User: The target is a SnoaL-like domain-containing protein from Nocardioidaceae.

Target sequence: MQRTGVTADLEGFDQVYRHHVDRVVDGDLPAVLSDMADGSVPQVFVGVETPRGAVDGFDIRSVSLDGDRAVGECVYTTAGASIGLRSGWSHDGSTWKADRLENFQP

Starting nanobody, numbered sequentially along the chain: QVKLEESGGGSVQTGGSLRLTCAASGRTFSIDYMGWFRQAPGKEREFVSGISWSTGSTGYADSVKGRFTISRDNAKNTVDLQMNSLKPEDTAIYYCAAIDKLLTYLSEVIWDYWGQGTQVTVSS

Co-folded model of the target and the binder:
Amino acid sequence: MQRTGVTADLEGFDQVYRHHVDRVVDGDLPAVLSDMADGSVPQVFVGVETPRGAVDGFDIRSVSLDGDRAVGECVYTTAGASIGLRSGWSHDGSTWKADRLENFQP
Amino acid sequence: QVKLEESGGGSVQTGGSLRLTCAASGRTFSIDYMGWFRQAPGKEREFVSGISWSTGSTGYADSVKGRFTISRDNAKNTVDLQMNSLKPEDTAIYYCAAIDKLLTYLSEVIWDYWGQGTQVTVSS
Repeated sequence: MQRTGVTADLEGFDQVYRHHVDRVVDGDLPAVLSDMADGSVPQVFVGVETPRGAVDGFDIRSVSLDGDRAVGECVYTTAGASIGLRSGWSHDGSTWKADRLENFQP
Repeated sequence: QVKLEESGGGSVQTGGSLRLTCAASGRTFSIDYMGWFRQAPGKEREFVSGISWSTGSTGYADSVKGRFTISRDNAKNTVDLQMNSLKPEDTAIYYCAAIDKLLTYLSEVIWDYWGQGTQVTVSS
């Protein structure tokens, strides 16, 4: 895991991704959008189905890290339907930000 | 339907402040979230800040954290963006946007309503 020398409050990607998932589950859209890279919203959502309404559960399927890039995969359950979301993340020198998003078949 | 109208834009020098207001009218009962986007010349529209209508939870783009504050007034159906310590790179058209819970999308469209925009110009 790459570590920056810029801030006293560093988090590893595993923790960053889990916090992101928690915000999605909580339905806290403003906080979720704060995790997105500047300039990526709203375009990153084009063609992507996202959870709307109450999220009943989640299952983190994969977390992978390669230098300053990372990928998280999570399945969210809403009203009996499942939505697989894969997000791509980049480290900007201070923190991880999501800049790619796509669906996957759970 | 919901209509969004922005006000409060204008010109100010670097270090100055402006307060934008977005007024929502029409069938506003089902609005879940409201937020601000901006579009600078030659750039794509980007998220600035948003607020949950029911809980008051807020979010900010990193470029504005600590300088901008979003707030809501549910009685007036308004959302304000207080913009302090303005910089030339904040120059843009600012758009209000909203998400309506009653419009069910299993698609790519997240924000259901958009205002016409208000110009903010920050001079050196």

Every structure and effect on binding here comes from computation, not experiment.

True or false: the binder change Ser57→Asn alters binding very little.

Advisor: True, by prediction. Ser57, in CDR2, hydrogen-bonds to the target's Asp28. Asn, also small and polar, keeps that bond and rests against the same residue. The starting design remains the baseline.

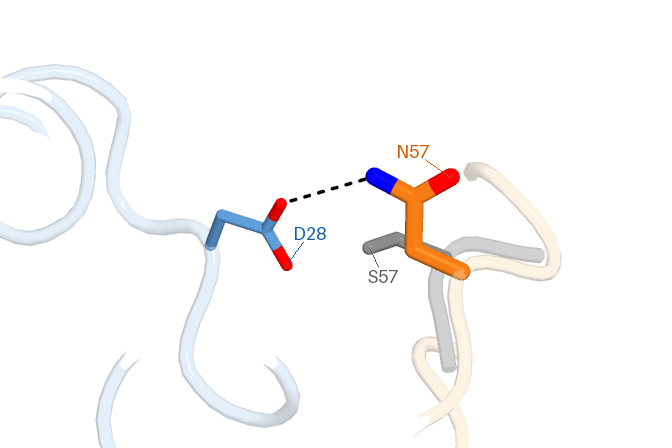
Ser57→Asn beside the target's Asp28, with the old side chain gray, the new one orange and target residues blue. Here and below, any dashes link polar atoms that lie close in one sampled model; the discussion ignores those that don't recur across predictions.

User: Is binding lost with Glu108→Asp + Asp112→Ala?

Advisor: Yes, predicted binding declines sharply, so the baseline stays. In CDR3, Glu108 lies against the target's Gly47 and Asp112 grazes its Arg52. One acid is shortened and the other removed, but with no reliable pose, neither can be singled out.

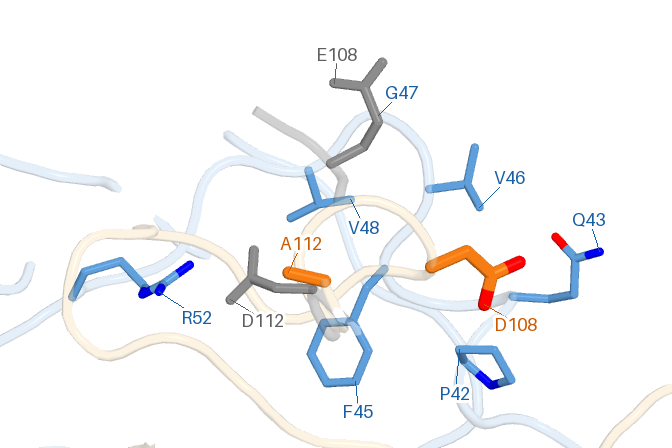
Glu108→Asp + Asp112→Ala laid onto the earlier pose, near the target's Gly47 and Arg52.

User: Is Ile110→Leu favourable for binding?

Advisor: Yes, it is predicted to be favourable and becomes the baseline. Ile110 in CDR3 contacts the target's Phe45, while Leu reaches Leu29 too, so its different branching may suit this hydrophobic patch. The backbone of binder Asp100 also gains a hydrogen bond to target Arg52.

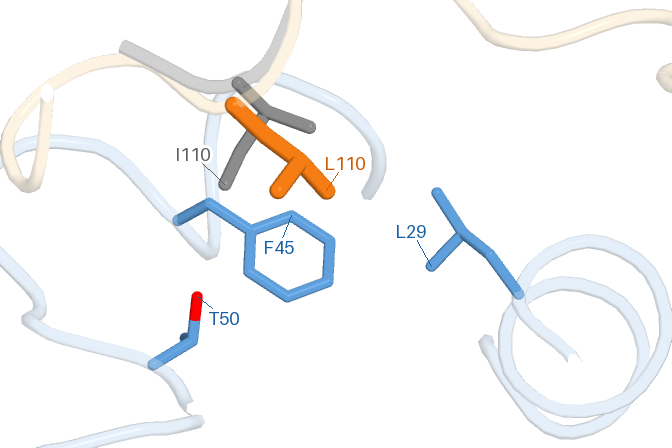
Ile110→Leu with the target's Leu29 and Phe45.

User: Would Ser57→Met hurt how the binder sticks?

Advisor: Yes, it's predicted to hurt badly, and is dropped. No dependable pose emerges. Met is longer and cannot replace serine's hydrogen bond to the target's Asp28, which may be why.

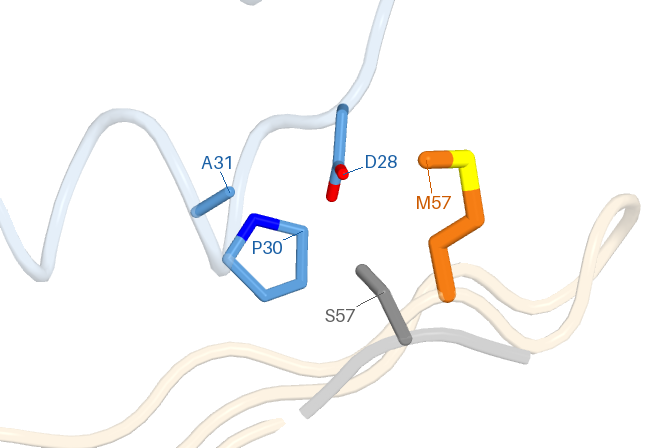
Ser57→Met near the target's Asp28, Pro30 and Ala31.

User: Does Asp112→Ser give the target a stronger partner?

Advisor: No, a much weaker one by prediction, so the baseline holds. Asp112 now forms a salt bridge with the target's Arg52. The Ser design has no trustworthy pose, but losing the negative charge is a likely cause.

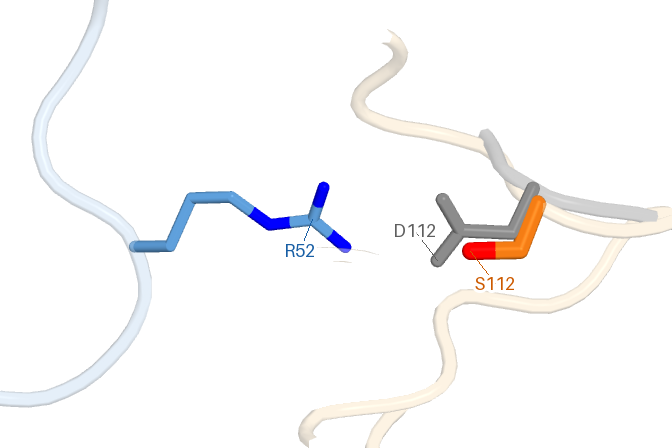
Asp112→Ser laid onto the earlier pose, beside the target's Arg52.

User: True or false: Ser54→Tyr changes binding very little.

Advisor: False; modelled binding deteriorates, and Ser stays. Neither side chain makes steady contact with the target from this CDR2 position, so the contacts don't explain the decline.

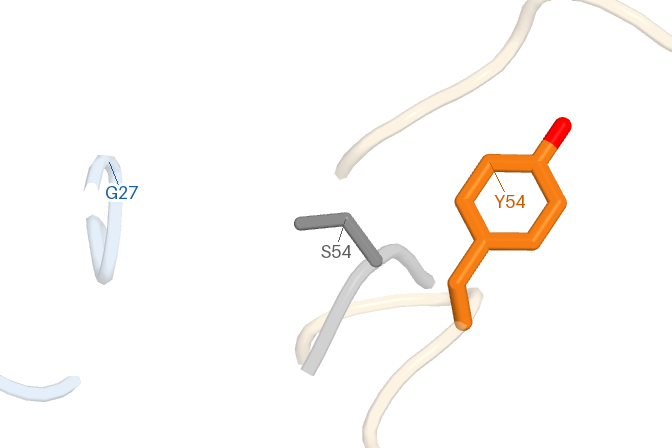
Ser54→Tyr with the target's Gly27.

User: Is binding lost with Tyr33→Val + Leu103→Asn?

Advisor: No, a large gain is predicted, making this the baseline. In CDR1, Val gives up tyrosine's hydrogen bonds to the backbone of target Gly27 and Leu29 but still nestles against Leu29 and Pro30. CDR3 position 103 only brushes target Arg52 either way, while binder Leu110 gains a backbone hydrogen bond to it. A smaller residue at 33 may seat better, though neither change is tested alone.

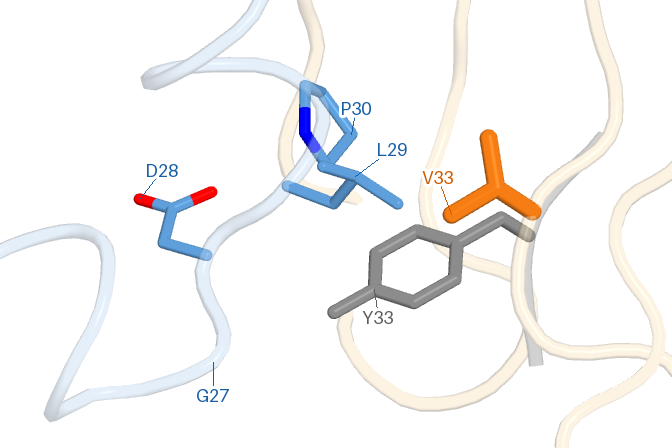
Tyr33→Val with the target's Gly27, Leu29 and Pro30.

User: Is Thr104→Leu + Leu106→Tyr favourable?

Advisor: It is predicted to be neutral, so the baseline stands. Leu104 picks up a faint contact with the target's Arg52, and Tyr106 loses one with its Glu49. Both CDR3 positions seem peripheral here.

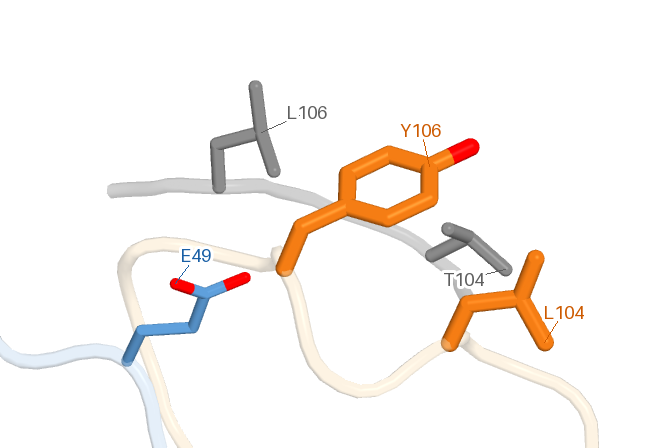
Thr104→Leu + Leu106→Tyr near the target's Glu49.

User: Would Asp32→Arg + Ile51→Val + Thr58→Ile + Gly59→Arg hurt?

Advisor: Yes, severely in the prediction, and the set is discarded. Asp32 has no steady target contact, while the three CDR2 residues skim the target's helix around Pro30. Arg59 might crowd that helix, but four changes and an uncertain pose leave the cause open.

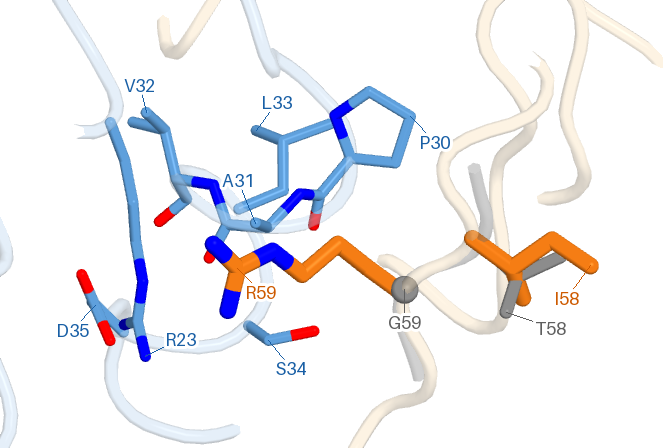
Thr58→Ile + Gly59→Arg laid onto the earlier pose, by the target's Pro30, Ala31 and Ser34.

User: Does Ser57→Lys + Asp100→Ser + Ser107→Thr + Asp112→Gly make a stronger partner?

Advisor: No, a weaker one is expected, and the baseline stays. Lys57 touches target Asp28 without the hydrogen bond. Gly112 loses the salt bridge to target Arg52, and Leu110 loses its backbone bond there. Ser100's backbone bonds to Arg52 instead, and Thr107 grazes target Val48 and Glu49, apparently too little to compensate.

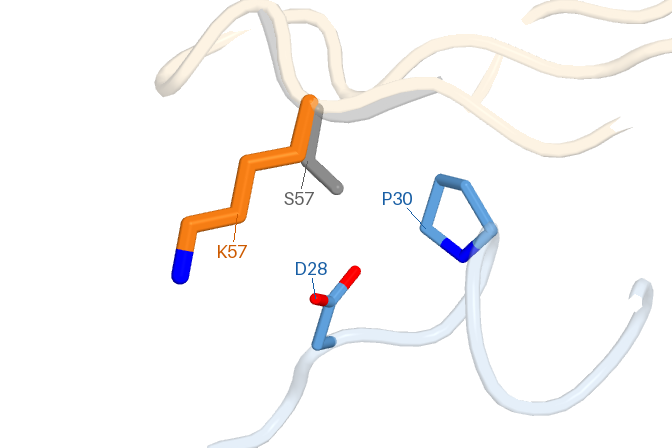
Ser57→Lys with the target's Asp28 and Pro30.

User: True or false: Ile99→Val + Leu106→Gln + Val109→Ser + Trp111→Phe changes binding very little.

Advisor: False; predicted binding improves, and this CDR3 set becomes the baseline. Gln106 hydrogen-bonds to the backbone of target Val48, which leucine's side chain cannot do, and Phe111 keeps tryptophan's contact with target Leu33. Val99 eases away from target Leu29, and Ser109 loses a faint touch on Arg52. Binder Ser52 also leaves target Pro30, and Leu110 loses its backbone bond to Arg52. No single change can take the credit.

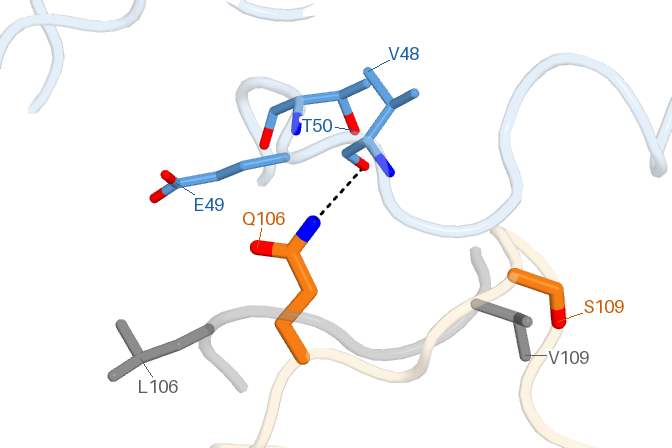
Leu106→Gln + Val109→Ser near the target's Val48, Glu49 and Thr50, with the old binder laid onto the new pose.

User: Is binding lost with Glu108→Ala + Asp112→Trp?

Advisor: Yes, computed binding declines, so neither is kept. Position 108 swaps light contacts with target Phe45 and Val46 for one with Thr50. Trp112 trades the Arg52 salt bridge for packing against target Leu33, Val41 and Pro42. The pose shifts, and framework Phe37 and Phe47 lose their hold on Pro42 and Val41 respectively, suggesting that Trp competes for their patch.

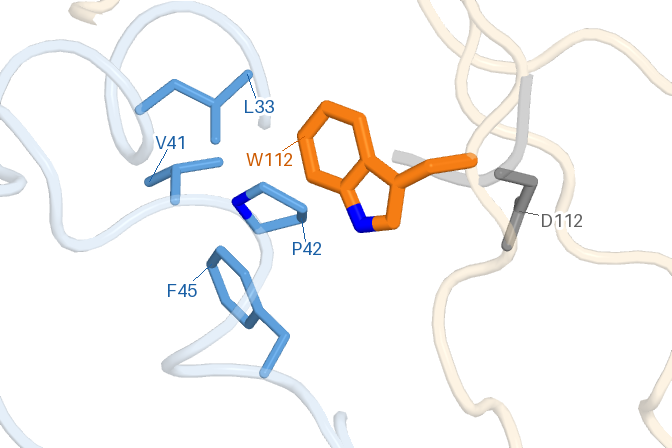
Asp112→Trp among the target's Leu33, Val41 and Pro42, with the old binder laid onto the new pose.

User: Is Gly50→Arg + Ile51→Asn + Asn103→Lys + Glu108→Leu favourable?

Advisor: No, it is predicted to be very unfavourable and is set aside. In the baseline, Gly50 and Ile51 skim target Pro30, Asn103 skims Arg52, and Glu108 skims Phe45 and Val46. Arg50 may lack room and Lys103 may repel Arg52, but without a credible pose these are guesses.

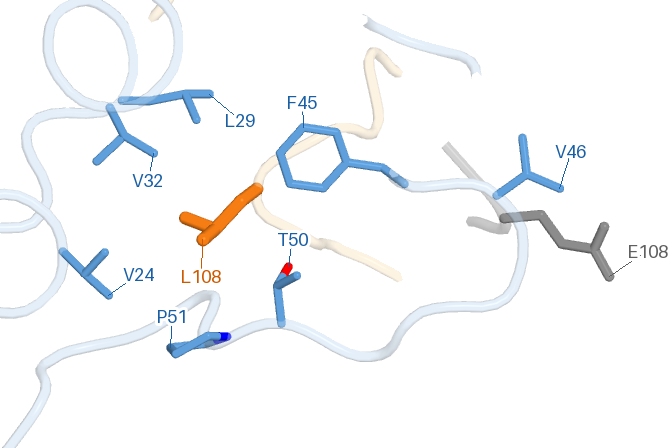
Glu108→Leu laid onto the earlier pose, near the target's Phe45 and Val46.

User: Would going back with Leu110→Ile hurt?

Advisor: No, the prediction shows no real effect, and Leu stays. Ile keeps the contacts with target Leu33 and Phe45 and adds Leu29, while binder Gln106 loses its hydrogen bond. Leucine's earlier advantage seems to depend on the surrounding residues.

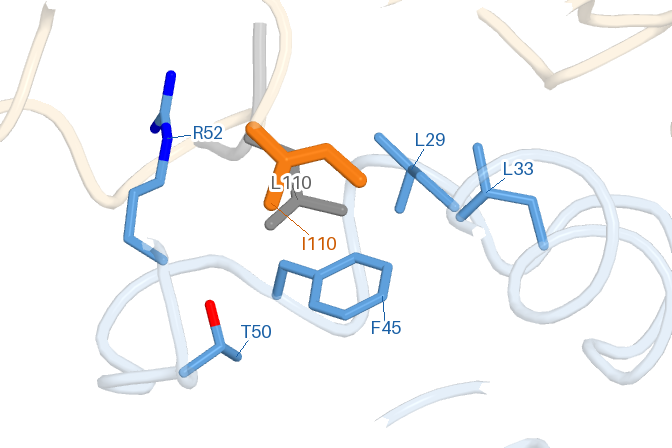
Leu110→Ile with the target's Leu29, Leu33 and Phe45.

User: Does Thr58→Ser + Gly59→Lys make a stronger partner?

Advisor: No, a far weaker one is predicted, leaving the baseline unchanged. Ser58 keeps only a light touch on target Pro30. Unlike glycine, Lys59 presses against target Pro30, Ala31 and Ser34, near the like-charged Arg23. Framework Tyr60 loses its backbone bond to Ser34, and Phe47's moves from target Val41 to Asp38, suggesting that added bulk disturbs the fit.

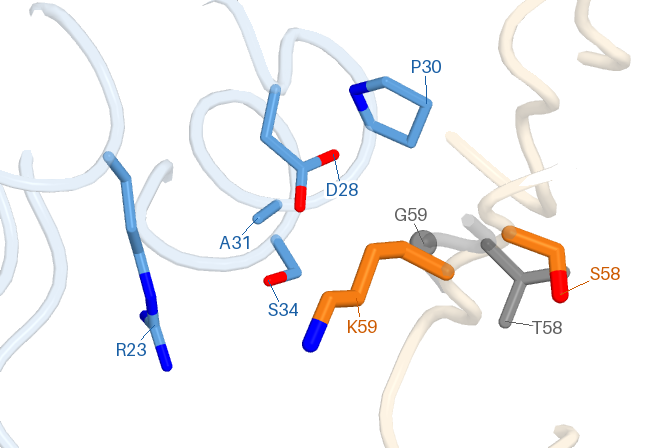
Thr58→Ser + Gly59→Lys near the target's Arg23, Pro30, Ala31 and Ser34.

User: True or false: Val33→Leu + Ser57→Asn changes binding very little.

Advisor: False; modelled binding deteriorates greatly, and the pair is rejected. Binder Leu33 reaches past target Leu29 and Pro30 to the target's own Leu33, which binder Phe111 no longer contacts. Asn57 loses the hydrogen bond to target Asp28. Since Asn was tolerated in the starting design, leucine's extra bulk is the likelier cause, though it isn't isolated.

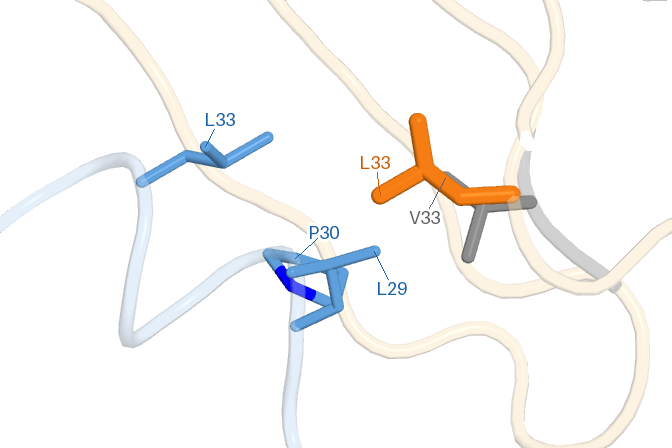
Val33→Leu with the target's Leu29, Pro30 and Leu33.

User: Is binding lost with Gln106→Tyr?

Advisor: No, it's predicted to be preserved, and Gln stays. Tyr exchanges the hydrogen bond to target Val48's backbone for packing against Glu49, so that bond appears replaceable.

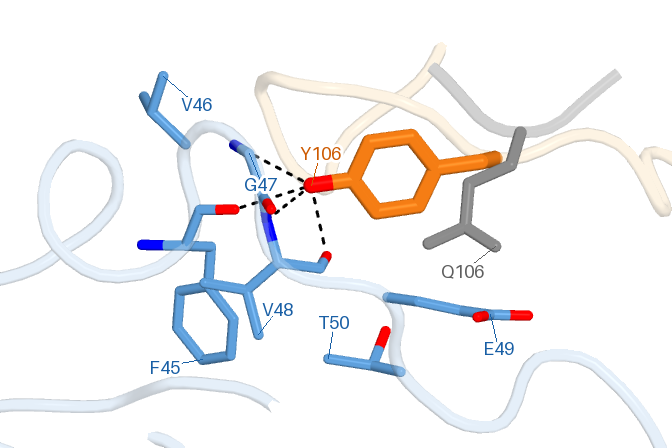
Gln106→Tyr with the target's Val48 and Glu49.

User: Is Gly59→Lys favourable on its own?

Advisor: No, it is predicted to be strongly unfavourable, so Gly stays. Lys again pushes against target Pro30, Ala31 and Ser34. Framework Tyr60, Asp62 and Ser63 lose links to target Ser34, Lys97 and Asp38 respectively. Glycine probably lets the binder lie close to this helix.

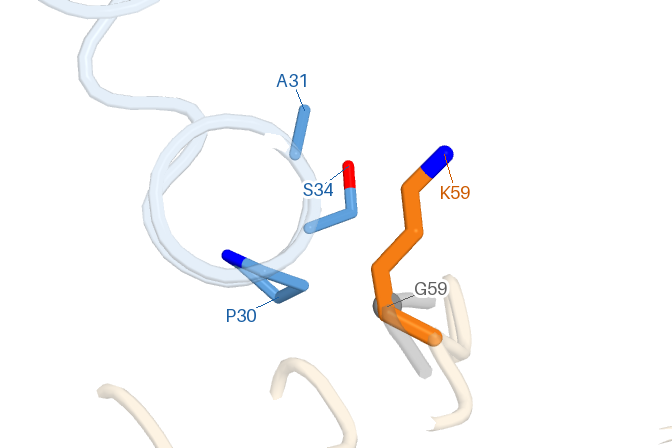
Gly59→Lys against the target's Pro30, Ala31 and Ser34.

User: Which design is best overall, and what does this target want?

Advisor: The best carries Tyr33→Val + Ile99→Val + Leu103→Asn + Leu106→Gln + Val109→Ser + Ile110→Leu + Trp111→Phe. It is predicted to bind far better than the start, with a confidently modelled interface.

Final sequence: QVKLEESGGGSVQTGGSLRLTCAASGRTFSIDVMGWFRQAPGKEREFVSGISWSTGSTGYADSVKGRFTISRDNAKNTVDLQMNSLKPEDTAIYYCAAVDKLNTYQSESLFDYWGQGTQVTVSS

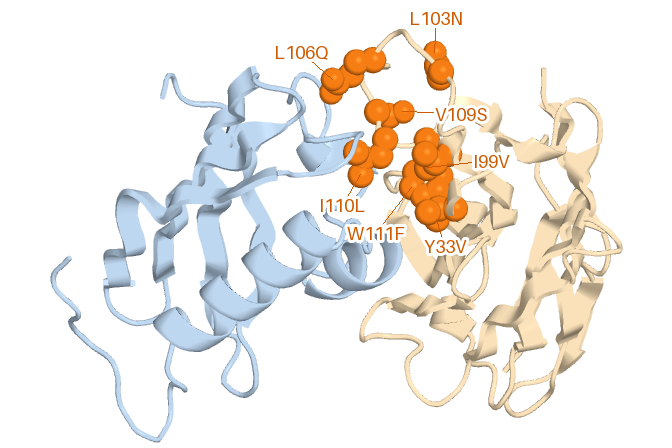
The final complex, with the target pale blue, the binder pale orange and side chains that differ from the start as orange spheres.

The predictions favor hydrophobic side chains over the target's Leu29, Pro30, Leu33 and Phase45-centred patch: compact Val at binder position 33, Leu or Ile at 110, and an aromatic at 111. Framework Phe37 and Phe47 cover target Val41 and Pro42, while Glu46, Tyr60, Asp62 and Ser63 supply polar links, although none of these framework residues is varied.

They also favor a small hydrogen-bonding residue at 57 for target Asp28, Gly at 59, and Asp at 112 for target Arg52. Position 106 accepts Gln or Tyr. They disfavor long side chains at 57 or 59, Tyr at 54, removing the acid at 112, and probably enlarging Val33. Extra contacts tend not to help when they displace the framework's existing ones.